# Minibinder substitutions against a pyrimidine/purine nucleoside phosphorylase

The target was pyrimidine/purine nucleoside phosphorylase from *Paracidovorax citrulli*.

Target sequence: MTTEKIDGVSVTARANVYFDGKCVSHGITFPDGTKKSVGVILPATLTFNTGAPEIMECVGGACEYKLDGTDAWVKSGEGDKFSVPGNSKFEIRVTEAYHYICHFG

Starting binder sequence: GEEEERLWNEAQYLISRLPPSYQHRLMQLLMRAEGMSVEEMRRFMSREIRRFAREAEKEGGKKGKGKLSKKDRELIQQLLSLFHQ

All structures and binding outcomes below were predicted by computation, and none was measured.

## 1. E34Q

The binder substitution E34Q was predicted to impair binding. From its loop, E34 had rested against and hydrogen-bonded to target T12, while its backbone hydrogen-bonded to target K35. Glutamine is similar in size but uncharged, so the charge may have mattered, although the variant gave no reliable binding geometry in which to check this. The starting design remained the incumbent.

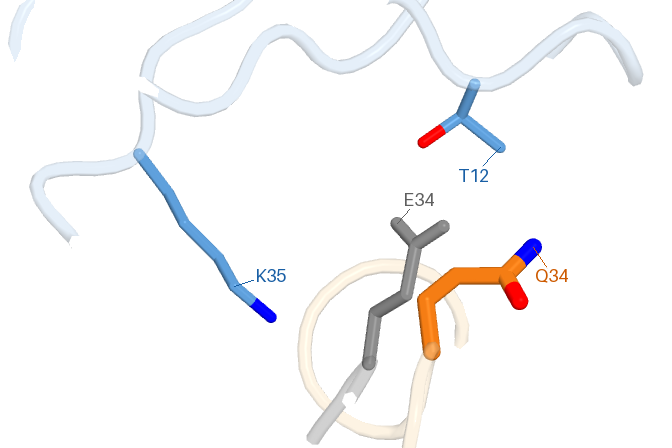
E34Q beside target T12 and K35, with the old side chain in gray, the new one in orange and target residues in blue. Dashes in these pictures mark polar contacts in a single prediction; the text follows the consensus of the predictions, so the two can differ.

## 2. Q23E

Predicted affinity fell with Q23E, in binder helix 2. Q23 had only grazed target V17, Y18 and F19, and the glutamate variant could not be placed with confidence. A charge may have been costly beside these largely nonpolar residues, but such faint contacts did not establish a cause. The substitution was dropped.

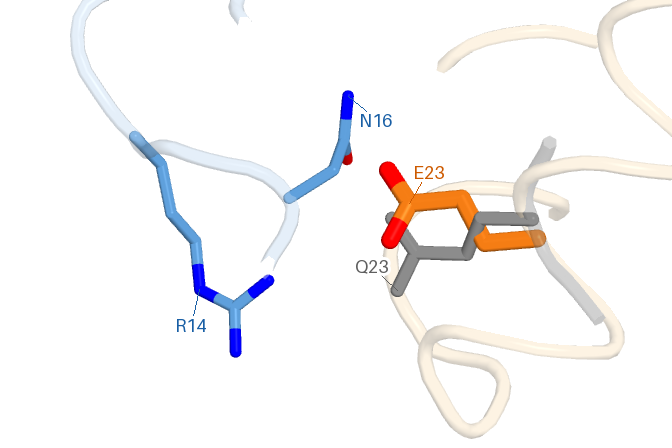
Q23E with target R14 and N16, the old binder superimposed on the new pose.

## 3. H24Y

H24Y, also in helix 2, was computed to be unfavorable. The histidine had packed against target F48 and E54 and formed a hydrogen bond with E54. With tyrosine, the modelled complex became uncertain. The longer aromatic side chain perhaps could not fit beside F48 while keeping a useful polar contact with the acid. The incumbent was unchanged.

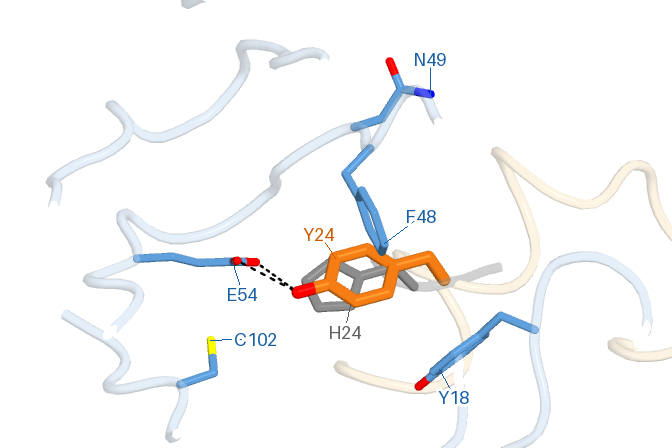
H24Y among target Y18, F48, N49, E54 and C102.

## 4. M27F

M27F was expected to enhance affinity and became part of the incumbent. At this helix 2 position, phenylalanine lay against target N16 and Y18, just as methionine had. The gains appeared nearby, where binder H24 acquired a hydrogen bond to target Y18 and binder M31 reached target G27. The benefit may therefore have come from how the helix settled in this particular sequence.

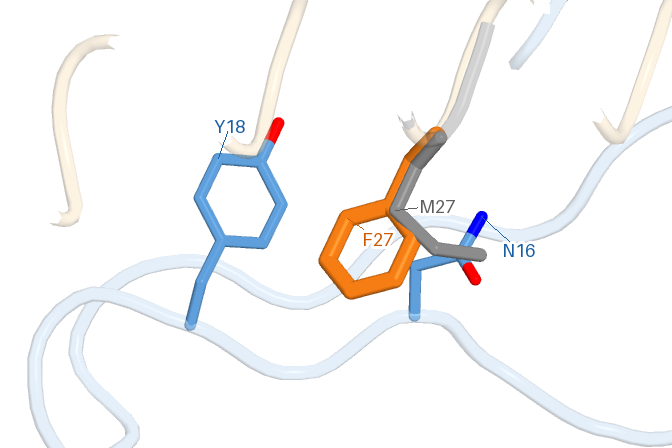
M27F next to target N16 and Y18.

## 5. S21Y

Predicted affinity rose sharply with S21Y. In the incumbent, S21 of helix 2 had made a backbone-to-backbone hydrogen bond with target N49. Tyrosine preserved that bond and added packing against target T47, F48, N49 and K89. Its broad ring probably covered strand surface that serine was too small to reach, reinforcing an existing backbone attachment. S21Y was carried forward with M27F.

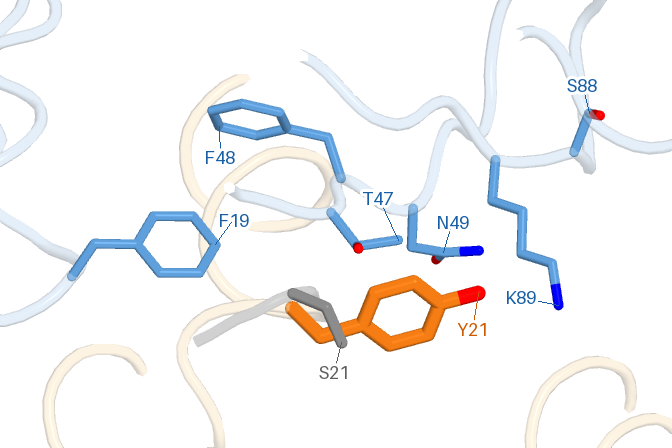
S21Y with target F19, T47, F48, N49, S88 and K89.

## 6. F27N

F27N was predicted to be deleterious. Phenylalanine had contacted both N16 and Y18 of the target, whereas asparagine kept only N16. Binder Q12 also lost its contacts with target R14 and N16, while new hydrogen bonds joined binder R25 to target N49 and binder K65 to target T47. A short, polar side chain seemed a poorer partner for the Y18 ring than either phenylalanine or methionine. The incumbent kept F27.

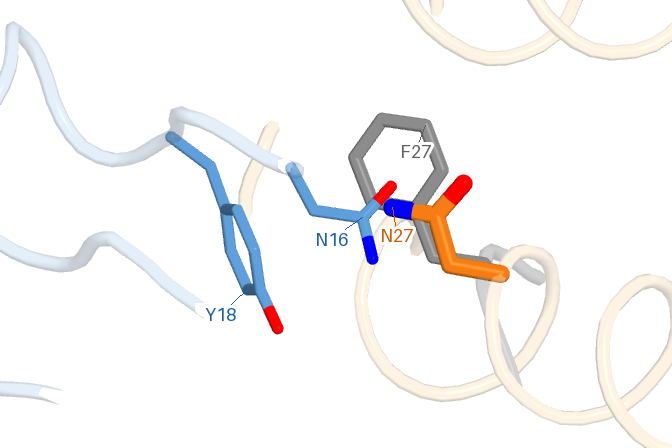
F27N alongside target N16 and Y18.

## 7. R25Y

R25Y was expected to reduce affinity greatly and was discarded. The helix 2 arginine had lain along target N49, T50 and G51, where a strand runs into a loop. No dependable arrangement emerged for the tyrosine variant. A rigid ring may have been hard to accommodate where a flexible chain could follow the surface, though this remained an inference.

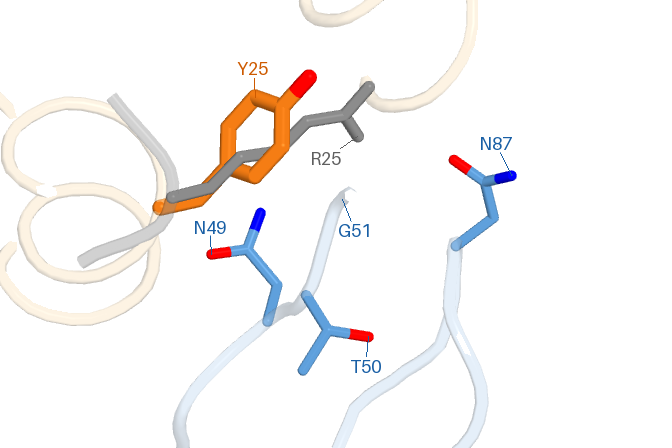
R25Y near target N49, T50, G51 and N87.

## 8. H24R

H24R was computed to be slightly favorable. Histidine had packed against target Y18, F48 and E54, with hydrogen bonds to Y18 and E54. Arginine retained the packing against both aromatic residues and formed a salt bridge with E54.

Elsewhere, binder R25 gained hydrogen bonds to target N49 and the T50 backbone, and binder M31 gained packing against target K35, but binder Q12 lost its contacts with target R14 and N16. A slender chain with a positive tip plausibly suited an acid flanked by aromatic rings, and the losses may have limited the gain. H24R joined S21Y and M27F in the incumbent.

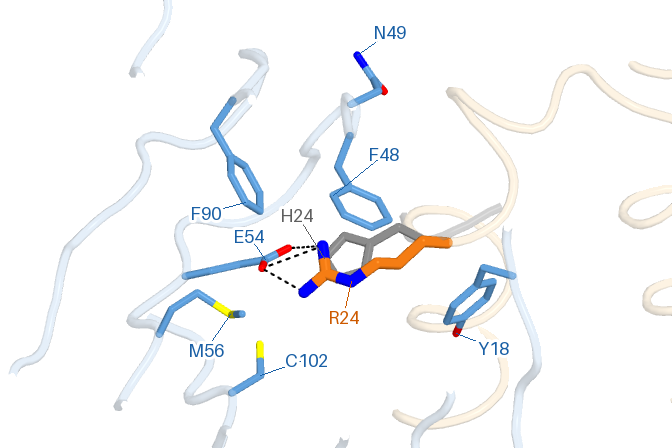
H24R amid target Y18, F48, N49, E54, M56, F90 and C102.

## 9. P20Y

P20Y was predicted to weaken binding. Proline, early in helix 2, had sat against target F19, and tyrosine extended this contact to target D20. Binder K65 also gained a hydrogen bond to target T47. However, binder M31 lost its packing against target G27 and its backbone hydrogen bond to target K35, and binder E59 lost its hydrogen bond to target N49. The larger residue may have shifted the helix at the expense of its far end. P20 was retained.

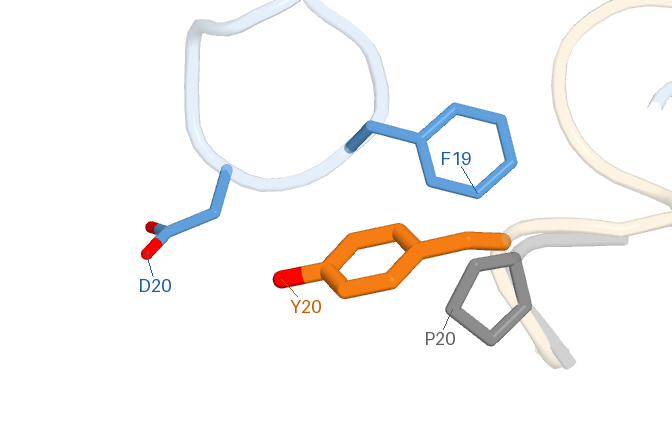
P20Y beside target F19 and D20.

## 10. F27M

F27M, which restored the starting residue, was predicted to improve binding. Both side chains packed against target Y18. The other changes were all losses, of contacts from binder M31, E59 and K65 to target K35, N49 and T47 respectively, so the contacts did not explain the result.

Phenylalanine had been favored before S21Y and H24R were present, which suggested that the preference at this position depended on its helical neighbors. The incumbent now differed from the start only by S21Y and H24R.

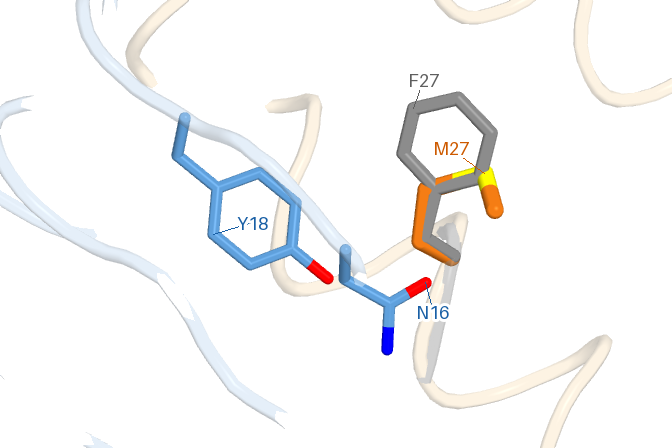
F27M with target N16 and Y18.

## 11. R25S

R25S was predicted to be roughly neutral. Serine kept a hydrogen bond to target N49 and packing against T50, but gave up arginine's packing against N49 and G51 and its hydrogen bond to the T50 backbone. Binder R32 picked up a contact with target G105. Taken with R25Y, this suggested that the position needed neither length nor positive charge, yet tolerated a bulky ring poorly. The incumbent kept R25.

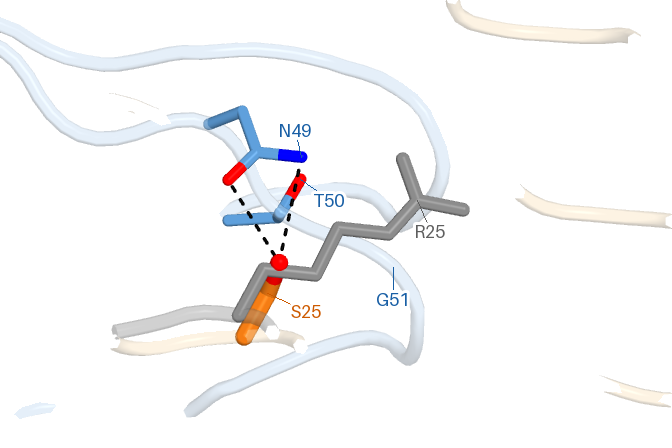
R25S next to target N49, T50 and G51.

## 12. R24W

Predicted affinity fell steeply with R24W. Tryptophan spread beyond target Y18 and F48 to pack against F19, E54, M56 and Y100, but the salt bridge to E54 gave way to a hydrogen bond. Binder Y22 lost its packing against target N49, and binder R25 and Q28 lost hydrogen bonds to the target's T50 backbone and E54 respectively. Binder E5 and Q12 gained contacts with target R14 and A15.

As with H24Y, a large uncharged ring appeared ill suited here. Its wider packing probably came at the cost of the neighboring interactions along helix 2. R24 stayed.

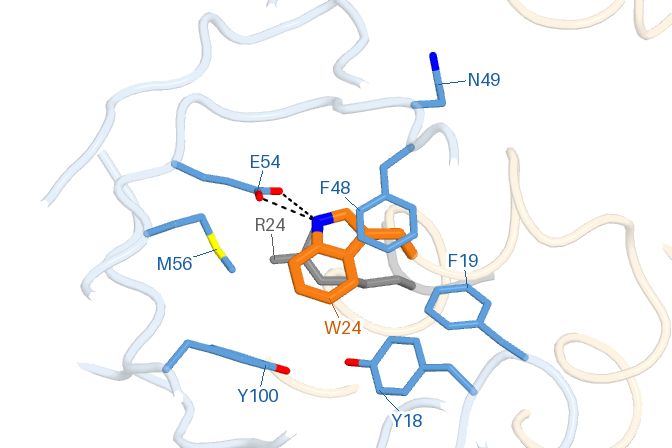
R24W among target Y18, F19, F48, N49, E54, M56 and Y100.

## 13. Y22A

Y22A was computed to be strongly unfavorable. This helix 2 tyrosine had leaned on target N49, and trimming it to a methyl group left the binder without a trustworthy placement. The penalty was large for so modest a contact, so the ring may also have supported the binder's own structure. The variant was set aside.

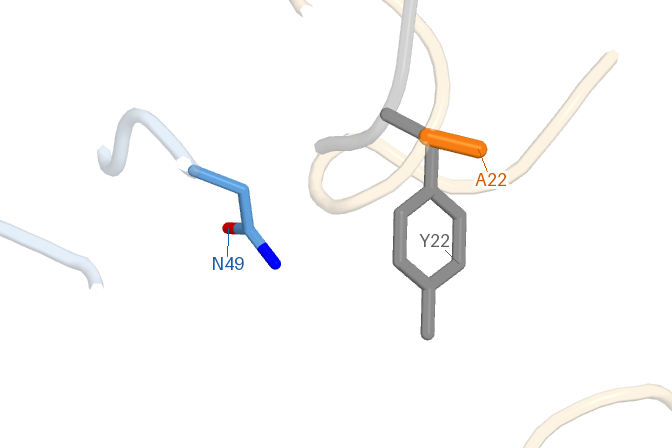
Y22A beside target N49.

## 14. F52T

F52T, in binder helix 3, was predicted to be highly deleterious. F52 had only brushed target N49, and threonine made no persistent contact with the target. Binder Y21, however, lost its packing against target F48 and K89 and its backbone hydrogen bond with N49. New contacts from binder R25, L29 and M31 to target N87, G51 and K35 did not compensate. The phenylalanine probably braced helix 2 from within the binder, a role that a small polar residue would fill poorly. F52 was kept.

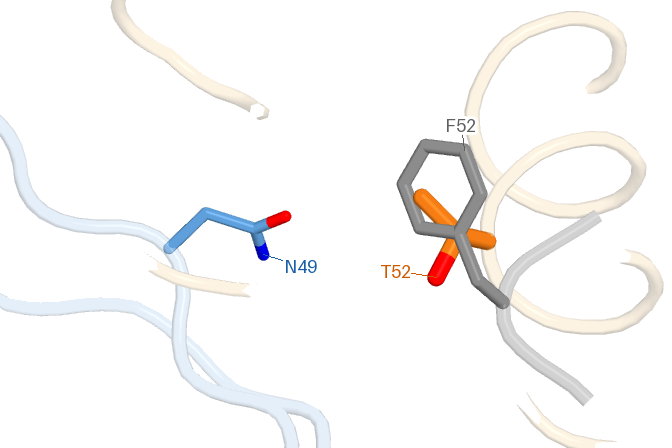
F52T with target N49.

## 15. R32E

R32E was expected to reduce affinity. The helix 2 arginine had made only glancing contact with target K35 and A52, and glutamate merely skimmed K35, forming no salt bridge despite the opposite charges. Binder M31 and E34 gained packing against target K36 and T12, while binder K67 came close to the like-charged target K89. That repulsion may have contributed, but the local contacts gave no clear cause. The incumbent stood.

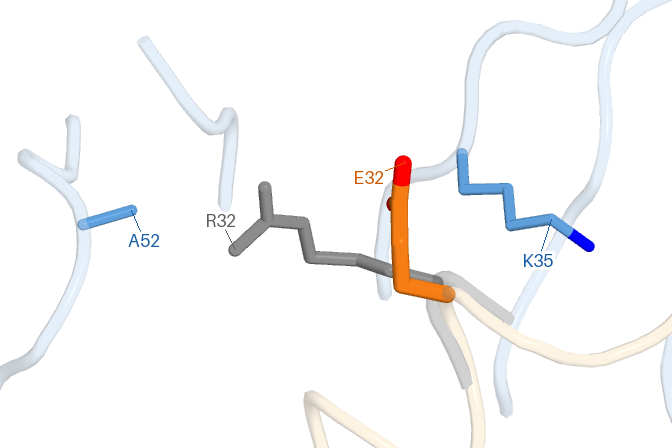
R32E near target K35 and A52.

## 16. W8D

Predicted affinity was essentially unchanged by W8D, in binder helix 1. Tryptophan had scarcely reached target R14 in the incumbent, and aspartate formed no lasting target contact. Tolerance of so drastic a chemical change suggested that this position contributed little to the interface. The substitution was not adopted.

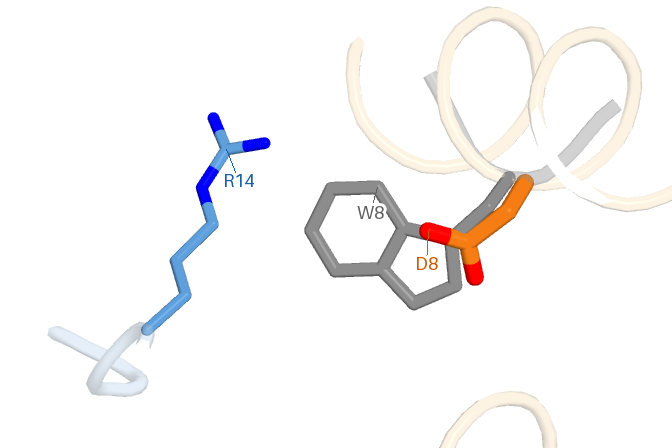
W8D alongside target R14.

## The final design and what the predictions favored

The best design overall was variant 10, carrying S21Y and H24R. It was predicted to bind far better than the starting design, and its interface was modelled with confidence.

Final binder sequence: GEEEERLWNEAQYLISRLPPYYQRRLMQLLMRAEGMSVEEMRRFMSREIRRFAREAEKEGGKKGKGKLSKKDRELIQQLLSLFHQ

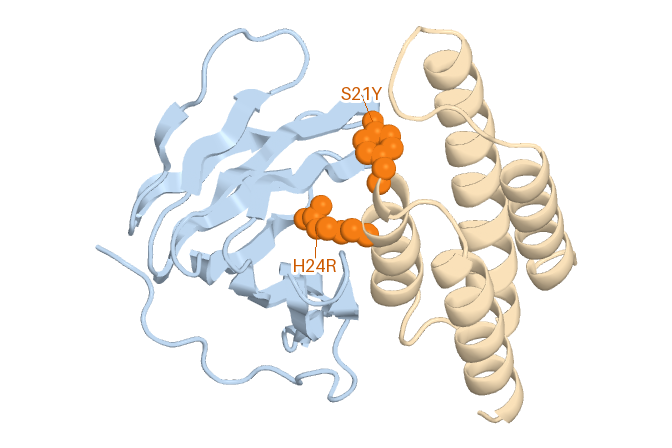
The whole final complex, with the target in pale blue, the binder in pale orange and the side chains changed from the start as orange spheres.

The predictions favored an interface carried mainly by binder helix 2 against the target's strands. At binder position 21 they strongly preferred tyrosine to serine, its ring covering target T47, F48, N49 and K89 while its backbone bonded to N49. At position 24 they slightly preferred arginine to histidine, with a flexible, positive side chain passing target Y18 and F48 to pair with E54. Position 27 did best with a hydrophobic residue against target Y18, and methionine was preferred once binder Y21 and R24 were present. Position 25 accepted arginine or serine, each hydrogen-bonded to target N49.

The predictions also favored keeping binder P20 against target F19, binder E34 beside target T12 and K35, and the aromatic binder residues Y22 and F52, whose importance exceeded their direct contacts. Binder Q28 and M31 lay against target F104 but were never varied. The changes to avoid, on this computed evidence, were tyrosine at binder positions 20, 24 or 25, tryptophan at 24, a short polar residue at 27, glutamate at 23 or 32, removal of the charge at 34, and small side chains at 22 or 52.